Interviewer: How does a small helical binder hold on to a surface where greasy and aromatic side chains lie among charged and polar ones? That is the problem posed by this site on a DUF3077 domain-containing protein from Dyella solisilvae.

The target sequence is: MQTERTHPVSHALVVARACAELALEAETEGSFARPLAASLSVAASDAAGRLKAFLSTHGDTISPDLVHRSFQAQSDLAAIAQFAGLVLTYTSTPRDGSYLAKIVRHTANHAVECLSRVEEVCNL

The 64-residue starting minibinder is: SEEIEQEIFANKRLLGVVERVIKGFEEELKEEEGEEKETTKKILALLRTIKKEIEEKIAYYESL

Co-folded model of the target and the binder:
Amino acid sequence: MQTERTHPVSHALVVARACAELALEAETEGSFARPLAASLSVAASDAAGRLKAFLSTHGDTISPDLVHRSFQAQSDLAAIAQFAGLVLTYTSTPRDGSYLAKIVRHTANHAVECLSRVEEVCNL
Amino acid sequence: SEEIEQEIFANKRLLGVVERVIKGFEEELKEEEGEEKETTKKILALLRTIKKEIEEKIAYYESL
Repeated sequence: MQTERTHPVSHALVVARACAELALEAETEGSFARPLAASLSVAASDAAGRLKAFLSTHGDTISPDLVHRSFQAQSDLAAIAQFAGLVLTYTSTPRDGSYLAKIVRHTANHAVECLSRVEEVCNL
Repeated sequence: SEEIEQEIFANKRLLGVVERVIKGFEEELKEEEGEEKETTKKILALLRTIKKEIEEKIAYYESL
């Protein structure tokens, strides 16, 4: 039975945290596996899209500061999708993948910071 | 040309994220030594390549 759909901010926060955690594992392993990168790219793109739709339809219901933070996180998630996507198109060594993983982790950590604030203030 | 302007906007937002991430790693570089520092330099080189590619894409779209 299908569960109730999570708020776009909460969903994006879960995705951003997962990106940070899985990117850290890839850094530790010294490589960024292509199936993992593909999964992260898709998830981040989806979360960015849902957050964009939320801002378009409900952005005038929250404070400008929370709108700004949500836009920053949406930009971060879109960037994560691009960074992870580079793993799929680069003819690079495993070490280049770990560099991309570290970039993903740092970008995801910023998104988590932004989205945690929004979730807290909005009581989500 | 609405589509072109949307591409310019999206790429400028991506560029902003890349620039913020570069600045973060540049700050880390100041505190690092040895192998950590060399790794961060390589990450910065990759980010600067990505930045240049985004800037070239923006310039291409703006020329249309």

Designer: Every structure and binding change here is computed, not measured. In the starting model, two binder helices lie against a largely helical face of the target. Each round makes replacements in the incumbent, the best binder so far, and is judged against it.

Interviewer: Should R20G be considered a downgrade from the incumbent?

Designer: Yes, a large predicted downgrade. R20, on the binder's first helix, forms a salt bridge with the target's D76, and both hydrogen-bonds to and rests against its H110. Glycine has no side chain to do any of that, and it also tends to destabilize helices.

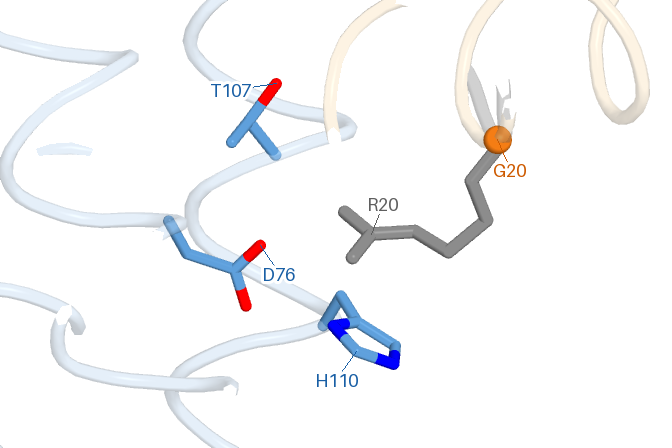
R20G near the target's D76, T107 and H110, with the old side chain gray, the new residue orange and target residues blue. Throughout, dashed lines are the polar contacts of just the one model drawn; the text goes by what most predictions agree on, which may be fewer bonds.

Interviewer: Suppose I say L46A impairs recognition of the target. True?

Designer: True, predicted recognition suffers badly. L46, on the second helix, lies against the target's L100. With alanine the model finds no reliable placement for the binder, so I can only infer that the leucine supplies needed hydrophobic bulk.

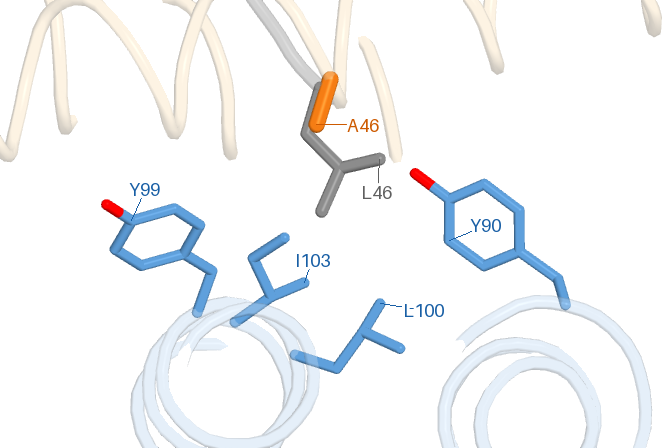
L46A beside the target's Y90, Y99, L100 and I103.

Interviewer: Give a verdict on F25N with I50W: tighter, looser or the same?

Designer: Much looser, by prediction. The binder's F25 leans on the target's K102 and H106, and its I50 on L86. One replacement trades a ring for a small polar group and the other adds considerable bulk. The resulting pose is too uncertain to read, and neither can be blamed alone.

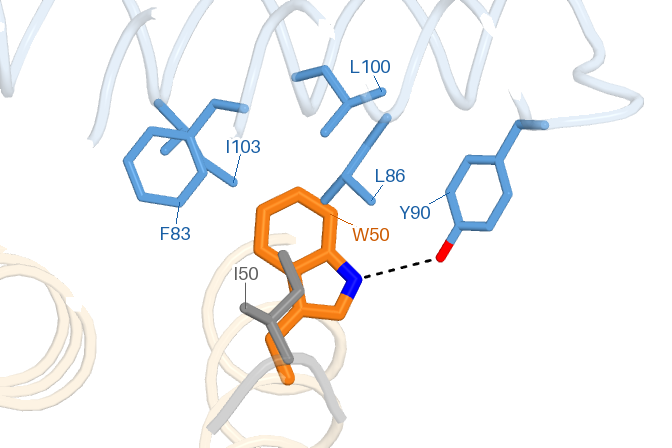
I50W among the target's F83, L86, Y90, L100 and I103.

Interviewer: Could T39D cost the binder some of its grip?

Designer: No, the modelled grip tightens. T39, on the second helix, only grazes the target's Y99. Aspartate settles against that tyrosine, hydrogen-bonds to it and forms a salt bridge with the target's R95. A like-charge encounter between R95 and the binder's K42 also disappears. Better charge matching probably helps, and T39D joins the incumbent.

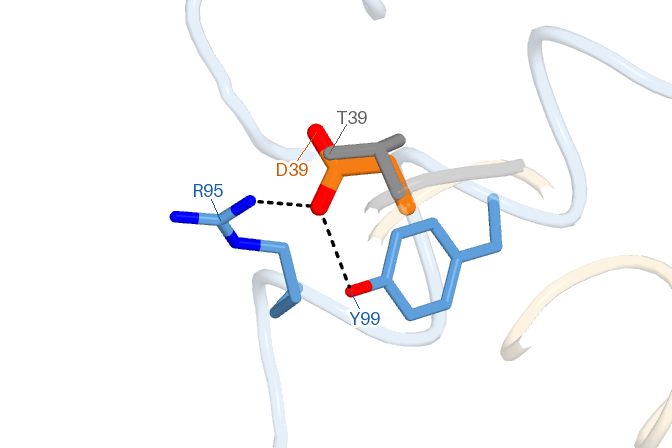
T39D with the target's R95 and Y99.

Interviewer: Is L14T together with L46A a step down?

Designer: Yes, a steep one in the prediction. The binder's L14 covers the target's A79 and Q82; threonine hydrogen-bonds to Q82 but lets go of A79. A46 makes no steady contact, and the binder's R13 and D39 lose hydrogen bonds. L46A was already very damaging alone, so this says little about threonine.

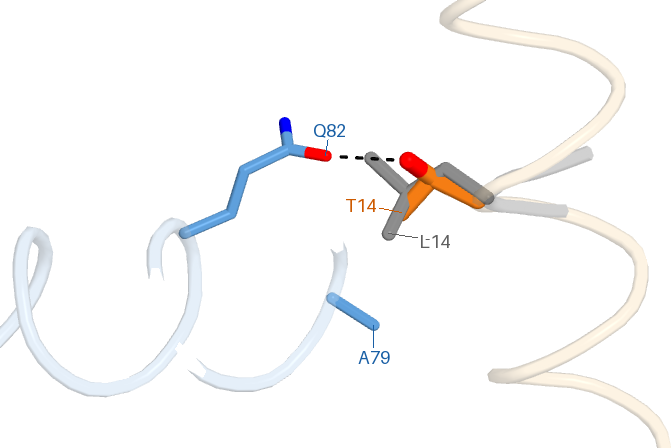
L14T next to the target's A79 and Q82.

Interviewer: E35D would impair recognition. True or false?

Designer: False, predicted recognition holds about steady. The binder's E35 just brushes the target's R95, and the shorter aspartate has no lasting contact. There seems little to lose, and the incumbent stays.

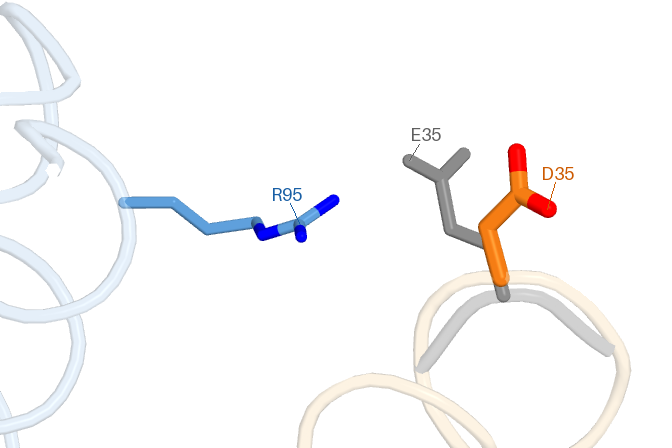
E35D near the target's R95.

Interviewer: What is the verdict on F25I plus L47V?

Designer: Far looser computed binding, with a shifted pose. Binder residue 25 leaves the target's K102 and H106 for Y99. Residue 47 gives up I103 and only skims the target's F83 and L86. New contacts appear, including a salt bridge from the binder's E7 to the target's K52, but R20 loses its hydrogen bond to H110. Shrinking both side chains may unseat the helices, though their separate effects are unknown.

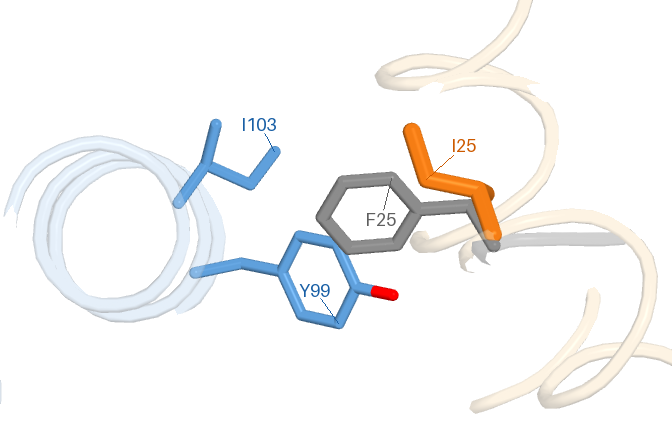
F25I with the target's Y99 and I103, the old binder laid onto the new pose.

Interviewer: Might L46I loosen the grip?

Designer: No, the predicted grip is much as before. Leucine meets the target's L100, whereas isoleucine meets its Y99. A hydrophobic side chain of the same size apparently serves about as well, but the incumbent keeps leucine.

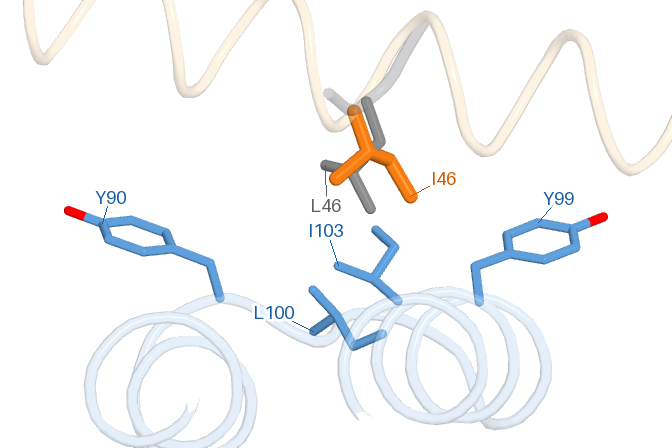
L46I among the target's Y90, Y99, L100 and I103.

Interviewer: Should we count E7K as a downgrade?

Designer: No, it is a predicted upgrade and is carried forward. Neither glutamate nor lysine at this first-helix position steadily touches the target, so the contacts don't explain the gain. Reversing the charge might alter longer-range electrostatics, but that is conjecture.

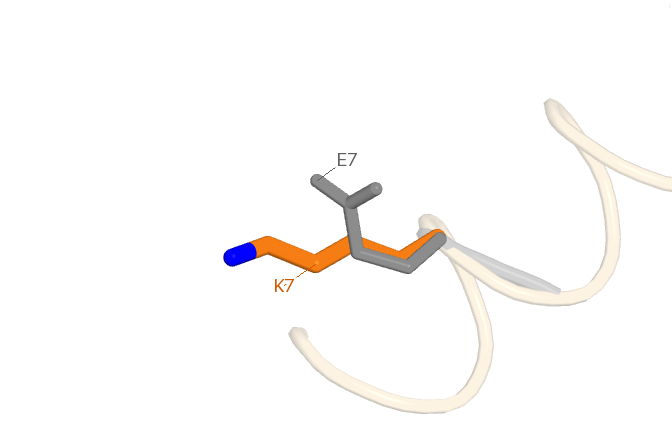
E7K, with no target residue close enough to draw.

Interviewer: Is it true that L46W would harm recognition?

Designer: True, modelled recognition is impaired. In this incumbent, L46 touches the target's L100 and I103. Tryptophan spreads across Y90, T91, D96, Y99 and L100 but leaves I103. Touching more need not mean fitting better: taken with alanine and isoleucine, this suggests the position suits a medium-sized aliphatic side chain.

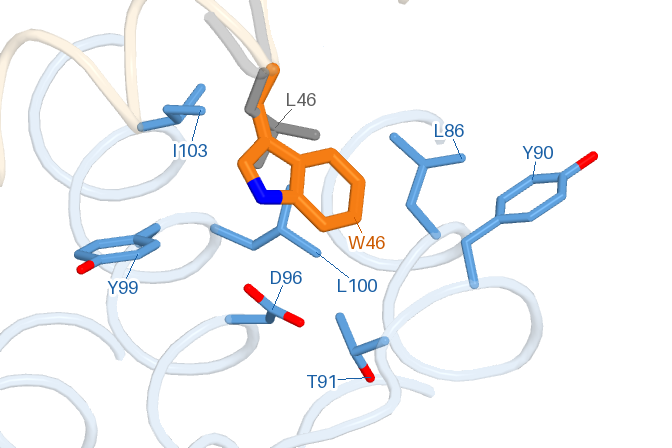
L46W amid the target's Y90, T91, D96, Y99, L100 and I103.

Interviewer: Tighter, looser or the same for L14F with K42G?

Designer: Tighter, the model predicts, and both enter the incumbent. F14 keeps leucine's contacts with the target's A79 and Q82 and also reaches F83, ring against ring. G42 retains only a trace of lysine's contact with the target's Y99. Meanwhile the binder's R13 loses its hydrogen bonds to Q74 and S75, resting against S75 instead, and D39 loses its salt bridge to R95. The aromatic contact may outweigh those losses, but the credit belongs to the pair.

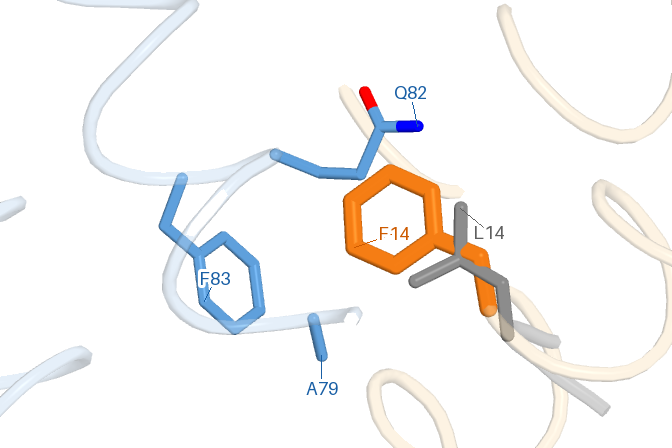
L14F against the target's A79, Q82 and F83.

Interviewer: Could L47F cost some grip?

Designer: Yes, the expected grip loosens sharply. L47, on the second helix, sits against the target's I103. With phenylalanine no trustworthy binding arrangement emerges. The rigid ring may be too large here, although there are no dependable contacts to confirm that.

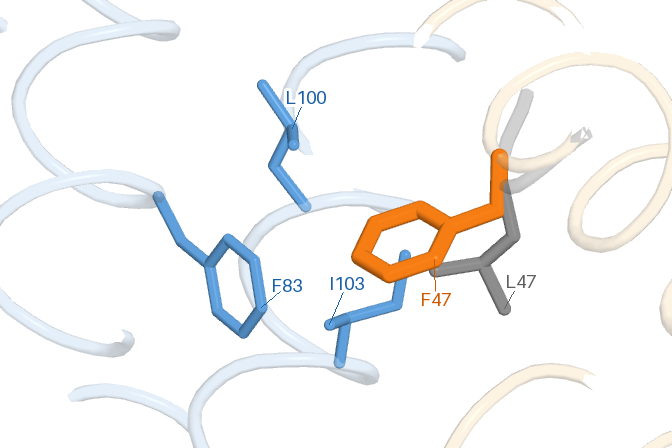
L47F near the target's F83, L100 and I103.

Interviewer: Does R20T rank as a downgrade?

Designer: Yes, a clear predicted downgrade. Threonine keeps none of arginine's contacts with the target's D76 and H110. It can form hydrogen bonds, but it is uncharged and presumably too short to reach those partners.

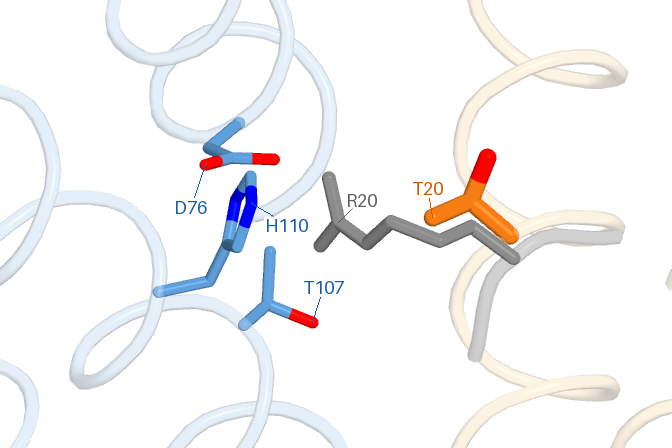
R20T with the target's D76, T107 and H110.

Interviewer: My next claim is that R13L with I50Y impairs recognition. True?

Designer: True, and severely so in the model. Binder residue 13 moves from the target's S75 to its F71. Tyrosine at 50 keeps isoleucine's contacts with the target's F83 and L86 and adds L100. Crowding or a buried hydroxyl could be costly, but so could losing the arginine. The contacts don't settle it.

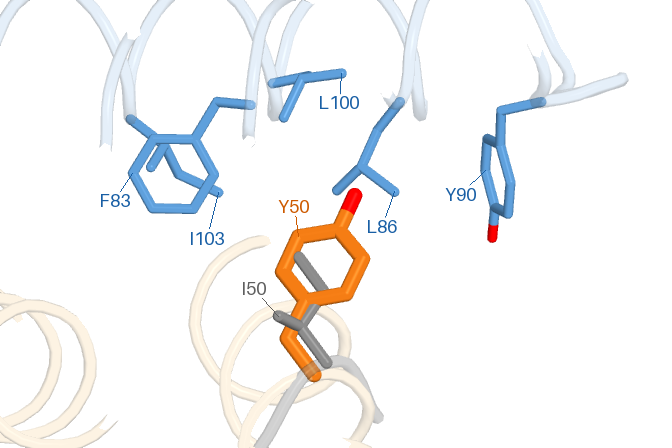
I50Y among the target's F83, L86, Y90, L100 and I103.

Interviewer: And your verdict on R20Y?

Designer: Much looser predicted binding. Tyrosine hydrogen-bonds to the target's D76 and H110 and still lies against H110, yet the salt bridge is gone. Glycine, threonine and tyrosine all lack arginine's positive charge, so I infer that the ion pair matters beyond simply reaching these partners.

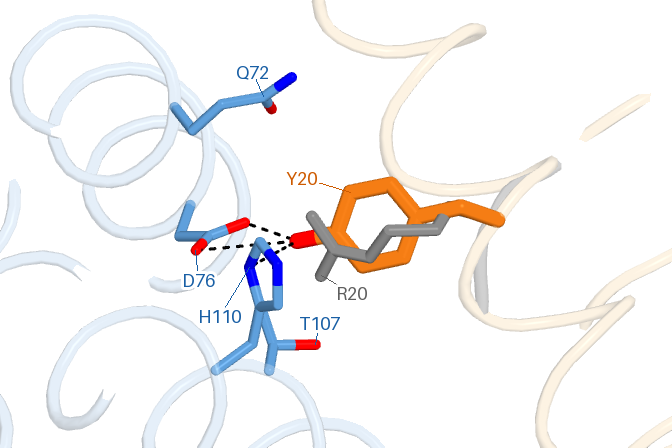
R20Y beside the target's Q72, D76, T107 and H110.

Interviewer: Could R13S with V21Y weaken the hold?

Designer: Yes, the computed hold weakens greatly. Serine drops the binder's contact from position 13 to the target's S75. V21 lightly touches the target's I103 and T107, while tyrosine presses against T107. The binder's V17 also leaves S75, and R20 comes away from H110. The larger ring may disturb its neighbours, but its effect can't be separated from serine's.

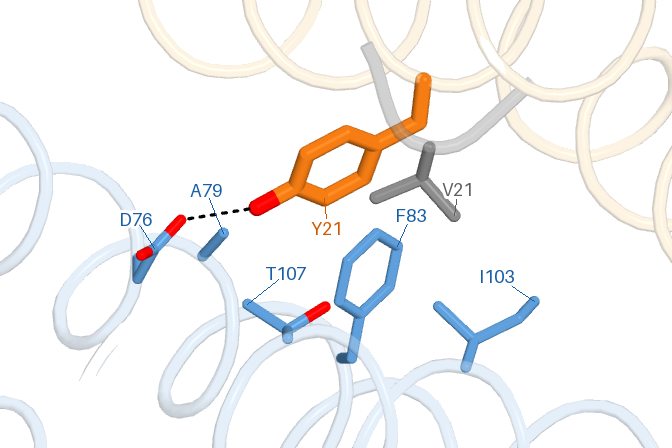
V21Y amid the target's D76, A79, F83, I103 and T107.

Interviewer: Should E53D be considered a downgrade?

Designer: No, essentially a lateral move in the prediction. E53, on the second helix, hydrogen-bonds to Y90 in a target loop, and the shorter aspartate loses that bond. It apparently contributes little, perhaps because water can substitute. The incumbent keeps glutamate.

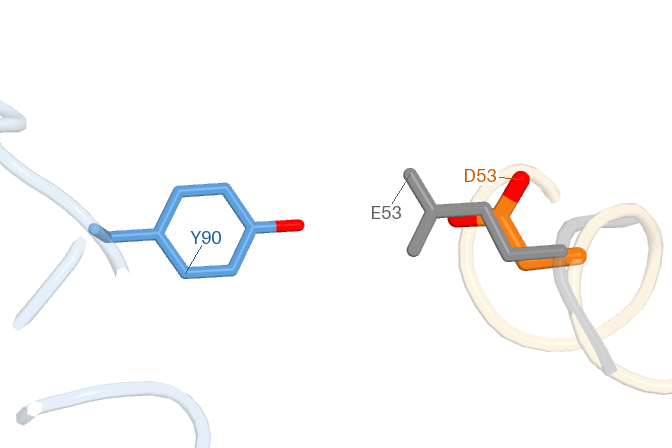
E53D near the target's Y90.

Interviewer: Which design comes out best overall?

Designer: The one carrying E7K, L14F, T39D and K42G. It is predicted to bind far better than the start, with a confidently modelled interface.

Its sequence is: SEEIEQKIFANKRFLGVVERVIKGFEEELKEEEGEEKEDTKGILALLRTIKKEIEEKIAYYESL

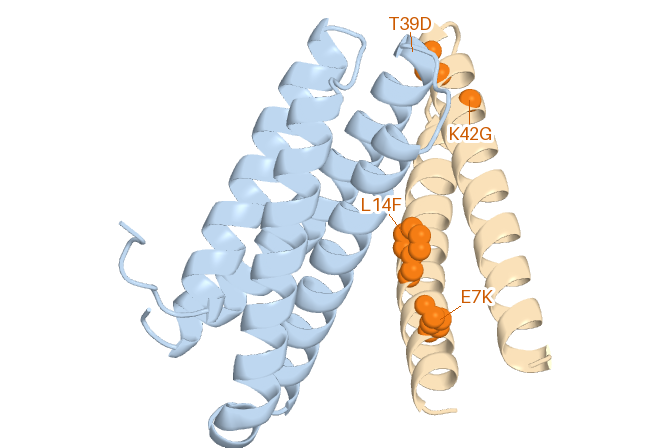
The final complex, with the target pale blue, the binder pale orange and side chains that differ from the start as orange spheres.

Interviewer: So what does this target want from a binder?

Designer: The predictions favor a fitted hydrophobic surface beside a charged anchor. The anchor is the binder's R20, paired with the target's D76 and H110. Along the first helix, binder residues F14, V17 and V18 cover the target's A79 and F83, while F25 meets K102 and H106. Along the second, the binder's aliphatic I43, L46, L47 and I50 cover the patch formed by F83, L86, Y99, L100 and I103.

The models also favor lysine at binder position 7, for unclear reasons, F14 and G42 as a pair, and aspartate at 39, although its salt bridge does not persist. Positions 35 and 53 tolerate a shorter acid, and 46 accepts isoleucine.

They argue against uncharged residues at 20, alanine or tryptophan at 46, and phenylalanine at 47. Large rings at 21 or 50 and smaller residues at 13 or 25 are also suspect, though seen only in paired replacements. Here, matching size and charge appears to matter more than adding contacts.